# Substitutions in a minibinder against a DUF1036 domain-containing protein

The target was a DUF1036 domain-containing protein from Cyanophyceae.

Target sequence: MKLKILGSAAIATITGVFMSSLGLVFTAPARADFVVCNRAAKKAFVAVSWTDPQGQTWSRGWLQLQPGACGSALKTRVSNAEIGVYAETLSGGIVAGNTRRCVIWVQVEPSWNIREAGNPTRCQGKGREMKAFEMIRTGSSPDYTYEVFD

Starting binder: MEEDIKDLKDALESMIKKSKGDPEFQKELEEALEIYKKSPNDPENLKKVVKKAADAFEKFKKKHKGSELEKKFSIIYERAFRRLALILGMV

Structure prediction before any mutation:
Amino acid sequence: MKLKILGSAAIATITGVFMSSLGLVFTAPARADFVVCNRAAKKAFVAVSWTDPQGQTWSRGWLQLQPGACGSALKTRVSNAEIGVYAETLSGGIVAGNTRRCVIWVQVEPSWNIREAGNPTRCQGKGREMKAFEMIRTGSSPDYTYEVFD
Amino acid sequence: MEEDIKDLKDALESMIKKSKGDPEFQKELEEALEIYKKSPNDPENLKKVVKKAADAFEKFKKKHKGSELEKKFSIIYERAFRRLALILGMV
Repeated sequence: MKLKILGSAAIATITGVFMSSLGLVFTAPARADFVVCNRAAKKAFVAVSWTDPQGQTWSRGWLQLQPGACGSALKTRVSNAEIGVYAETLSGGIVAGNTRRCVIWVQVEPSWNIREAGNPTRCQGKGREMKAFEMIRTGSSPDYTYEVFD
Repeated sequence: MEEDIKDLKDALESMIKKSKGDPEFQKELEEALEIYKKSPNDPENLKKVVKKAADAFEKFKKKHKGSELEKKFSIIYERAFRRLALILGMV
């Protein structure tokens, strides 16, 4: 009885370790993000806009960042892409540019995603507003870090 | 709640700093900040702060309607004062 239990436990332990170890090594997720870091004096609120491979324009927000904090605004490969950023800080910072994209300004919920974000006729609902985003051209890296200042 | 209270304080300080061009509004916000400091975590005191700031901002909006500063302050107001008002059950 002790030998069978020891033999079975040893085999199961070795098998379990192999499968777990191999699974973890081969299934580790690729980290490809558009990351935003808040370098302002107060909390930042960040929206991003992107165009998917099918040509559909999206916007997403609000990523909320304490001073000095970083967070992933978009969890996808961002190589050779154009990503829009719009941001506001409680210390008076604004990140804006010349490309209009829809956001949901007034809501209780922490996050939202908007399809057809470049279409102003799709931005007519309650609490929706077109904001002028700064467009960032990413490099060949699958990730990118953007910094928000006051 | 704690994070929302911090956002209120940050918003007050930022708007005070940027309202030198409207001394009446600046003074009203400074008074709201002084009320805040007396009891910063007391919900009833926070209601007084939010009401004081809301009344001041309504006057500011009428006076500066359409200005870039009014747009910026409306953003800060929605993210800090109105949100805290909802949490406190004022609206």

All structures and all changes in binding described here were computed predictions, and none was checked by experiment.

## The contacts at target Lys42 and Gly92

Step 1 combined D10A and K72R. The binder's Asp10, on helix 1, had formed a salt bridge with target Lys42, while Lys72, on helix 4, had only grazed target Gly92 and Ile94. Predicted affinity rose, and this variant became the template, the design on which later steps were built. Ala10 still rested against Lys42, and Arg72 donated a hydrogen bond to the Gly92 backbone. Either substitution could have been responsible.

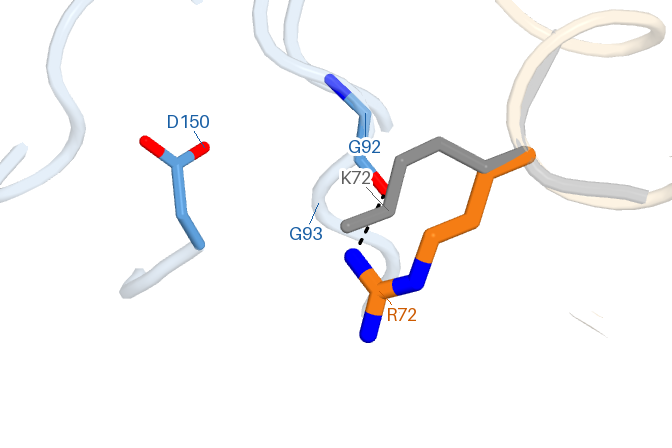
K72R near target Gly92, Gly93 and Asp150, with the old binder laid onto the new pose, the old side chain gray, the new one orange and target residues blue. Only one of the repeated predictions is pictured each time, with dashes for its possible hydrogen bonds; some don't hold up in repeat predictions, and the text doesn't count them.

## Binder position 79 and target Glu88

Step 2 was R79H, on helix 4. Arg79 had lain against target Phe45, Trp62 and Trp105 and formed a salt bridge with Glu88. The variant scored far below the template. His79 kept Phe45 and Trp62 and hydrogen-bonded to Glu88, but no longer reached Trp105. A rigid, polar ring may have fitted this space less well than arginine's flexible chain.

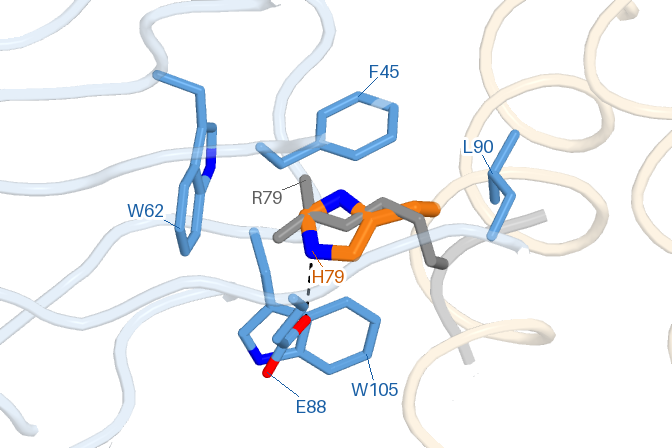
R79H with target Phe45, Trp62, Glu88, Leu90 and Trp105.

Step 3, R79W, replaced the same arginine between the target's aromatic rings and Glu88. The result was a large predicted loss. The model could not place the binder reliably, so there were no contacts to inspect, but the indole may have been too bulky.

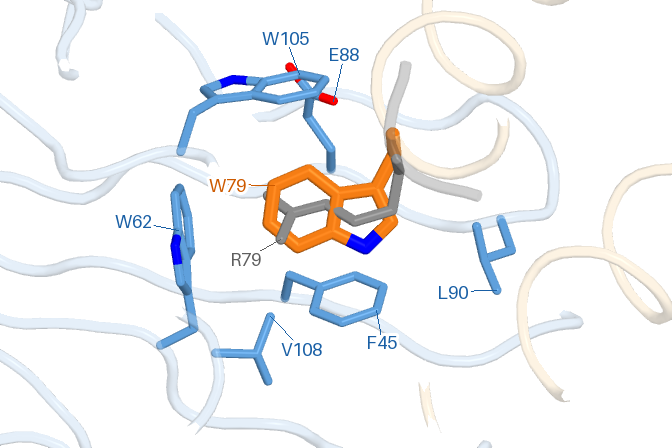
R79W among target Phe45, Trp62, Glu88, Leu90, Trp105 and Val108.

## The two helices along the interface

Step 4 paired A10L with E13N on helix 1. Ala10 had touched target Lys42, and Glu13 had formed a salt bridge with it. By the model, the variant was less likely to bind. Leu10 contacted target Leu90 instead, Asn13 had no stable partner, and binder Ile76 picked up target Ser91. Letting go of Lys42 may have outweighed the new packing, though the two substitutions could not be separated.

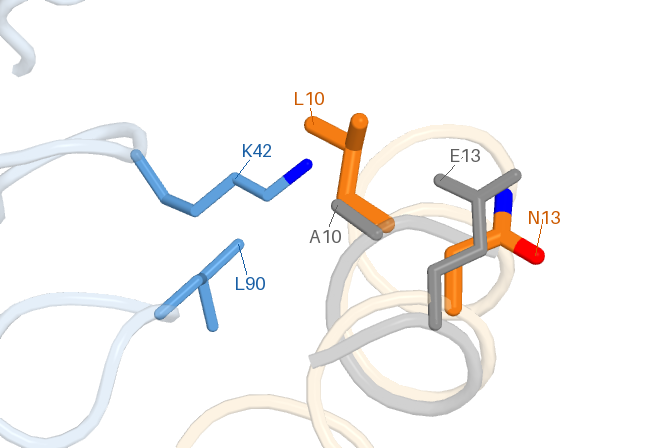
A10L and E13N beside target Lys42 and Leu90.

Step 5 introduced K18D on helix 1 and I75K on helix 4. Lys18 had brushed target Ser91, and Ile75 had sat against target Glu88 and Ile94. Predicted affinity fell sharply, and no dependable binding mode emerged. Putting a charge in place of a packed hydrophobic side chain was a plausible cause, but so was the charge reversal at position 18.

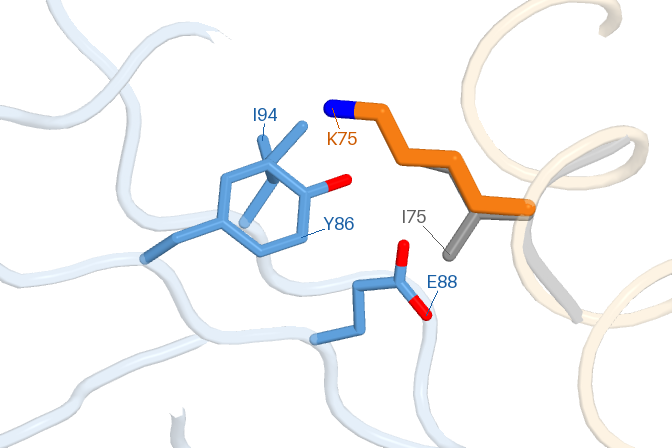
I75K near target Tyr86, Glu88 and Ile94, with the variant laid onto the earlier pose.

## The site around target Phe45 and Trp62

Step 6 was R79F, removing the arginine that had touched target Phe45, Trp62, Trp105 and Glu88. The variant was much less likely to bind, by the model. Phe79 contacted the same residues without a salt bridge. Elsewhere, binder Glu13 lost its bridge to Lys42, binder Glu78 came near the like-charged target Glu129, and the backbone of binder Val91 hydrogen-bonded to target Lys126. These scattered changes suggested that accommodating the ring shifted the whole binder.

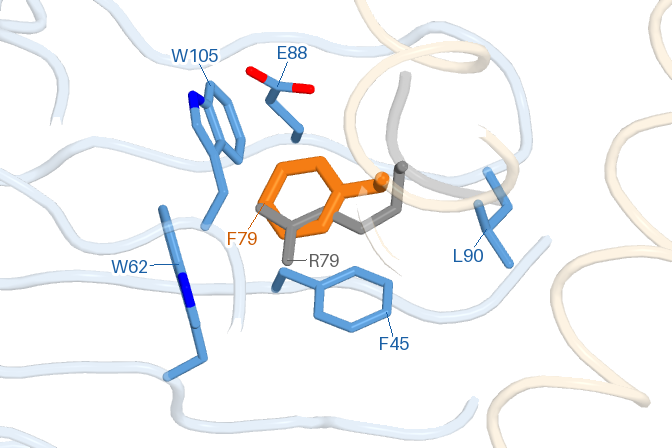
R79F with target Phe45, Trp62, Glu88, Leu90 and Trp105.

Step 7, R79G, removed the side chain that had met those target aromatics and Glu88. It scored far below the template, and the binder's placement was uncertain. Glycine offered nothing to pack with, and it also tends to destabilize helices.

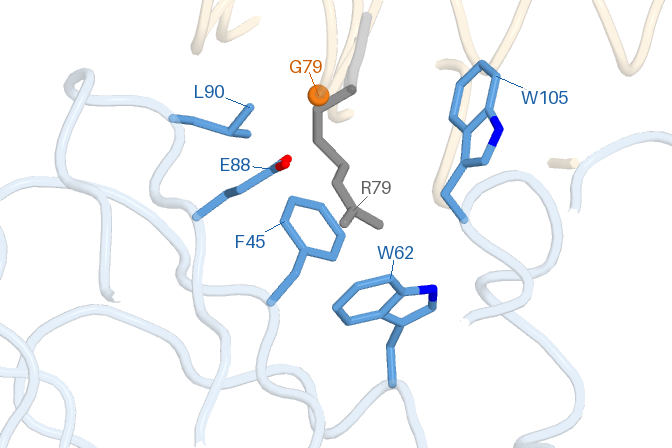
R79G beside target Phe45, Trp62, Glu88, Leu90 and Trp105.

Step 8, R79N, put a short amide in place of the arginine paired with target Glu88. Predicted affinity dropped steeply, again without a trustworthy complex. Asparagine probably supplied too little nonpolar surface for this site and had no positive charge to compensate.

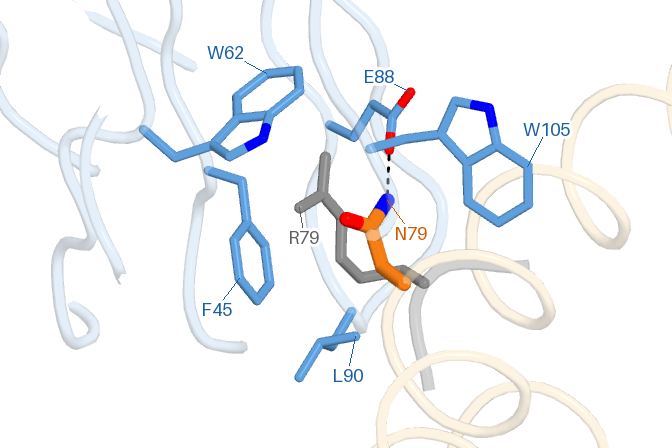
R79N facing target Phe45, Trp62, Glu88, Leu90 and Trp105.

Step 9 combined A10D with R79W, altering the alanine on target Lys42 and the arginine on Glu88 and the aromatic rings. A large predicted loss followed, with no reliable pose. R79W alone had done the same in step 3, so the result said little about the restored Asp10.

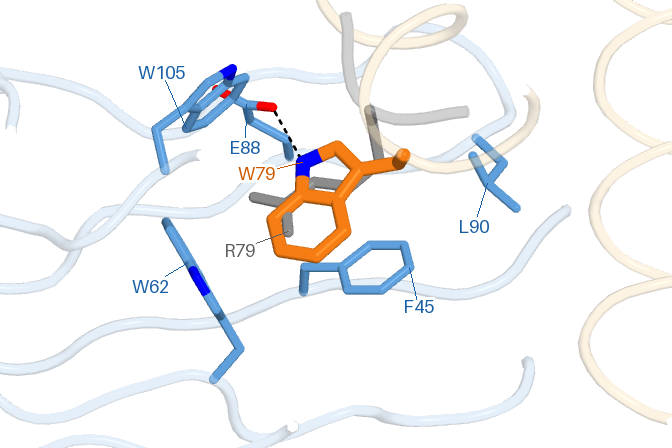
R79W with target Phe45, Trp62, Glu88, Leu90 and Trp105.

## The target's Trp105 loop

Step 10 was E78I, on helix 4, where Glu78 had leaned on target Trp105. The variant scored below the template. Ile78 also touched Trp105, so the contacts did not explain the difference. A more hydrophobic neighbor for the tryptophan brought no predicted benefit here.

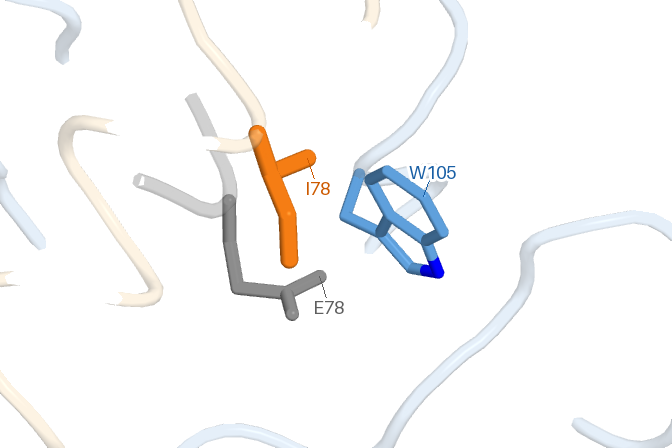
E78I next to target Trp105.

Step 11 was L86Y, farther along helix 4, where Leu86 had made no lasting contact with the target. Predicted affinity rose, and Tyr86 was carried into the template. The tyrosine lay against target Val106 and Lys126, while binder Ile76 gained a contact with target Ser91. The longer side chain probably spanned a gap that leucine could not, extending the interface.

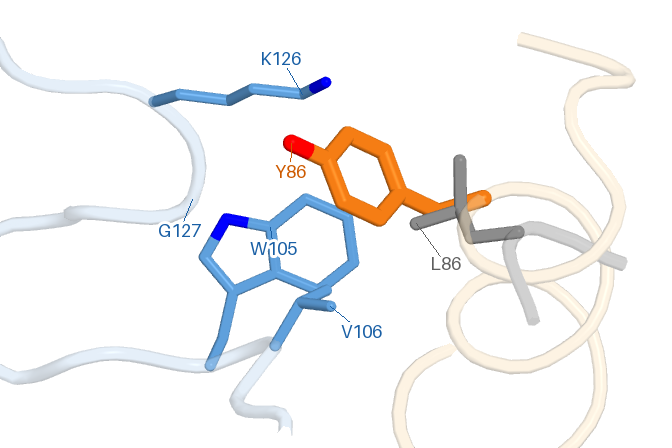
L86Y with target Trp105, Val106, Lys126 and Gly127.

Step 12 made R72W and Y86W together. Arg72 had hydrogen-bonded to the backbone of target Gly92, and Tyr86 had touched target Val106 and Lys126. The pair scored far below the template. Trp72 met Ser91 and Gly92 without the hydrogen bond, Trp86 kept only Val106, and binder Lys18 came away from Ser91. Extra bulk may have disturbed the fit at either site.

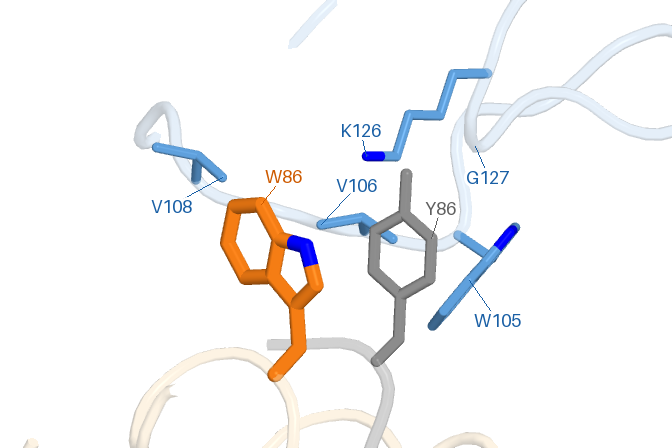
Y86W with target Trp105, Val106, Val108, Lys126 and Gly127.

## Target Glu88 and the neighboring turn

Step 13 repeated R79H on the Tyr86 template, in which Arg79 had touched target Phe45, Trp62 and Leu90 and paired with Glu88. The predicted loss was again large. His79 hydrogen-bonded to Glu88 and kept Phe45 and Trp62 but missed Leu90, while binder Glu78 gained Trp105. The ring apparently fitted no better in this background.

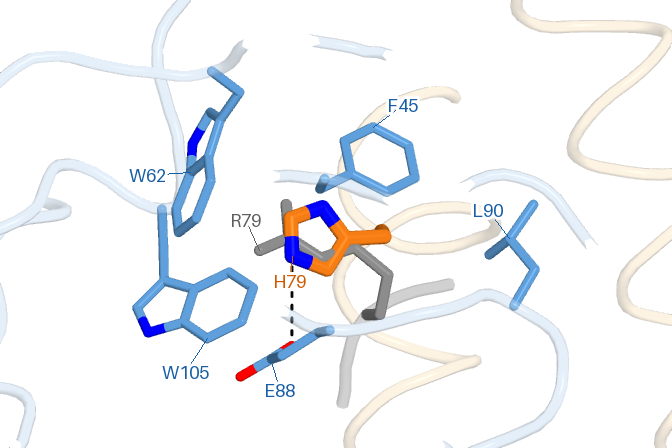
R79H among target Phe45, Trp62, Glu88, Leu90 and Trp105.

Step 14, R79E, reversed the charge of the residue bridging to target Glu88. The model made this variant far less likely to bind and settled on no convincing pose. Repulsion between the two carboxylates, beside otherwise nonpolar residues, was a likely reason.

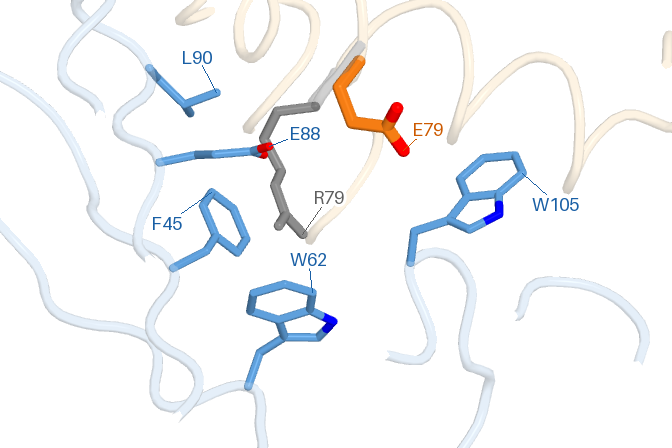
R79E near target Phe45, Trp62, Glu88, Leu90 and Trp105, with the variant laid onto the earlier pose.

Step 15, R72K, restored the original lysine where Arg72 had touched target Gly92 and hydrogen-bonded to its backbone. Predicted affinity was essentially unchanged, and the template kept arginine. Lys72 still touched Gly92 without the hydrogen bond, which therefore seemed to add little. This pointed to D10A as the likelier source of the gain in step 1, although the background had since changed.

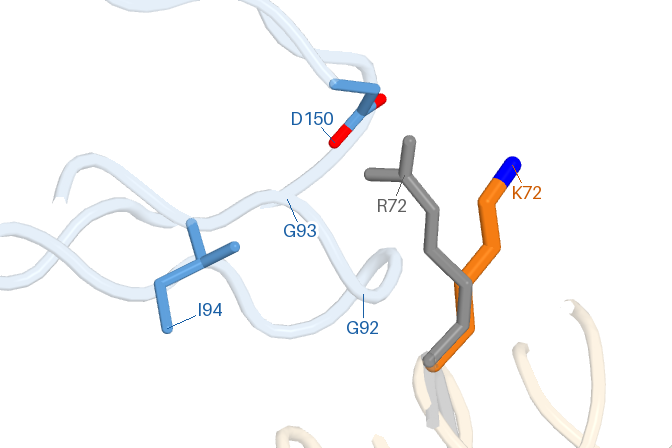
R72K with target Gly92, Gly93, Ile94 and Asp150.

## Helix 1 against target Lys42, Lys43 and Leu90

Step 16 was A10V. In the template, Ala10 had made only glancing contact with target Lys42 and Leu90. The substitution gave a predicted gain, and Val10 joined the template. Valine packed against both residues. On helix 4, binder Ile75 gained target Gly92 and Gly93, and binder Arg82 formed a salt bridge with target Glu129. Valine probably filled the space between the lysine's aliphatic stem and Leu90, whereas the longer leucine of step 4 had touched only Leu90.

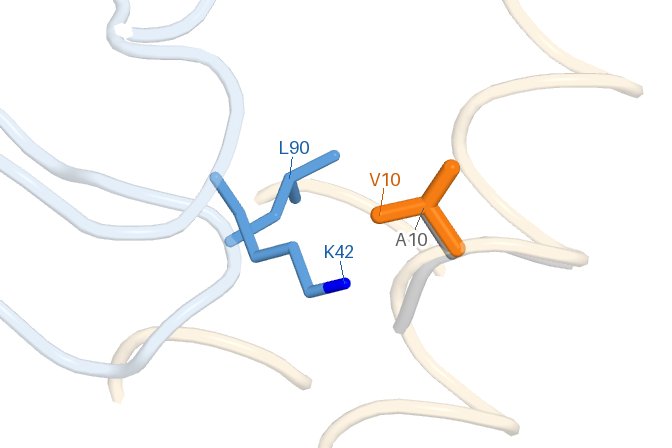
A10V with target Lys42 and Leu90.

Step 17 combined D7Q and S14A. Asp7 had formed a salt bridge with target Lys43 and touched Leu90, and Ser14 had hydrogen-bonded to the Leu90 backbone. Predicted affinity fell a long way. Gln7 kept Leu90 and hydrogen-bonded to Lys43, but Ala14 made no consistent contact. Binder Val10 lost Leu90, binder Arg83 lost its hydrogen bond to the target Gln107 backbone, and binder Arg82 approached the like-charged target Lys131. The original polar pair may have held the binder in register, though neither substitution was tested alone.

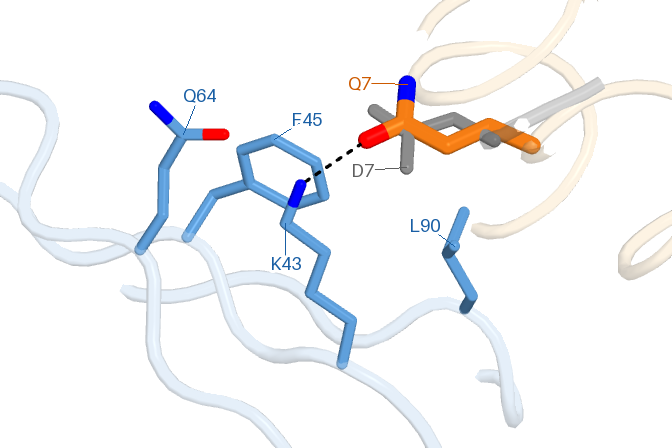
D7Q with target Lys43, Phe45, Gln64 and Leu90.

## Helix 4 against target Phe45 and Leu90

Step 18 was R79V, replacing the arginine that had touched target Phe45, Trp62 and Leu90 and paired with Glu88. The variant scored about level with the template, which kept Arg79. Val79 nestled against Phe45, Glu88 and Leu90. Binder Arg83 traded its Gln107 hydrogen bond for contact with target Val108, binder Ile75 lost Gly93, and binder Glu78 neared target Glu129. The salt bridge was thus not indispensable in this background, perhaps because compact aliphatic packing could stand in for it.

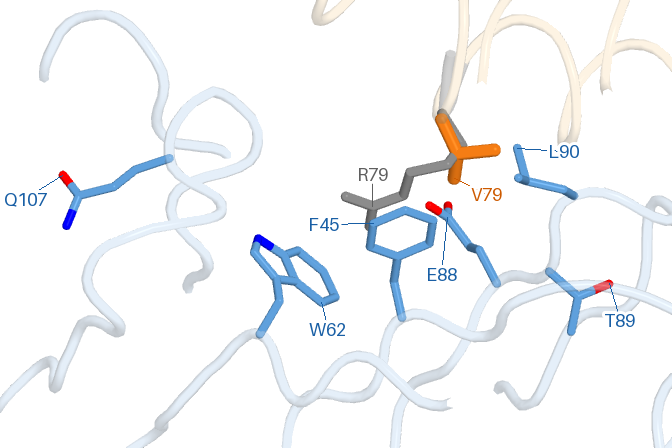
R79V with target Phe45, Trp62, Glu88, Thr89, Leu90 and Gln107.

## What the predictions favored on this target

The best design was the template from step 16, which differed from the start by D10V, K72R and L86Y. It scored far above the starting binder, and its interface was modelled with confidence.

Final binder: MEEDIKDLKVALESMIKKSKGDPEFQKELEEALEIYKKSPNDPENLKKVVKKAADAFEKFKKKHKGSELEKRFSIIYERAFRRLAYILGMV

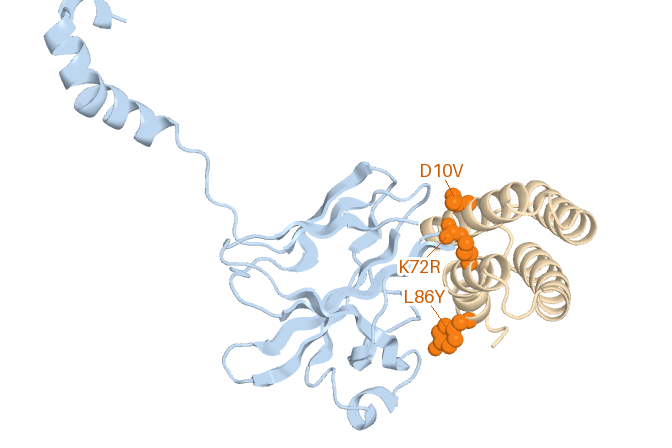
The final complex, with the target pale blue, the binder pale orange and side chains that differ from the start as orange spheres.

On helix 1, the predictions favored a small hydrophobic residue at position 10, best of all valine, against target Lys42 and Leu90. They also favored keeping Asp7 on target Lys43 and Ser14 on the Leu90 backbone, at least as a pair.

On helix 4, the favored design laid Ile75 and Ile76 across the target stretch from Glu88 to Ile94, with Arg82 on target Glu129 and Arg83 on the Gln107 backbone. Tyrosine at position 86 extended the interface over target Trp105, Val106 and Lys126. Position 72 accepted arginine or lysine, and position 79 took arginine or, in the one background tested, valine.

The clearest choices to avoid were rings, glycine, asparagine and glutamate at position 79, all of which brought large predicted losses. The model also disfavored isoleucine at 78 and the combinations A10L with E13N, K18D with I75K, and R72W with Y86W.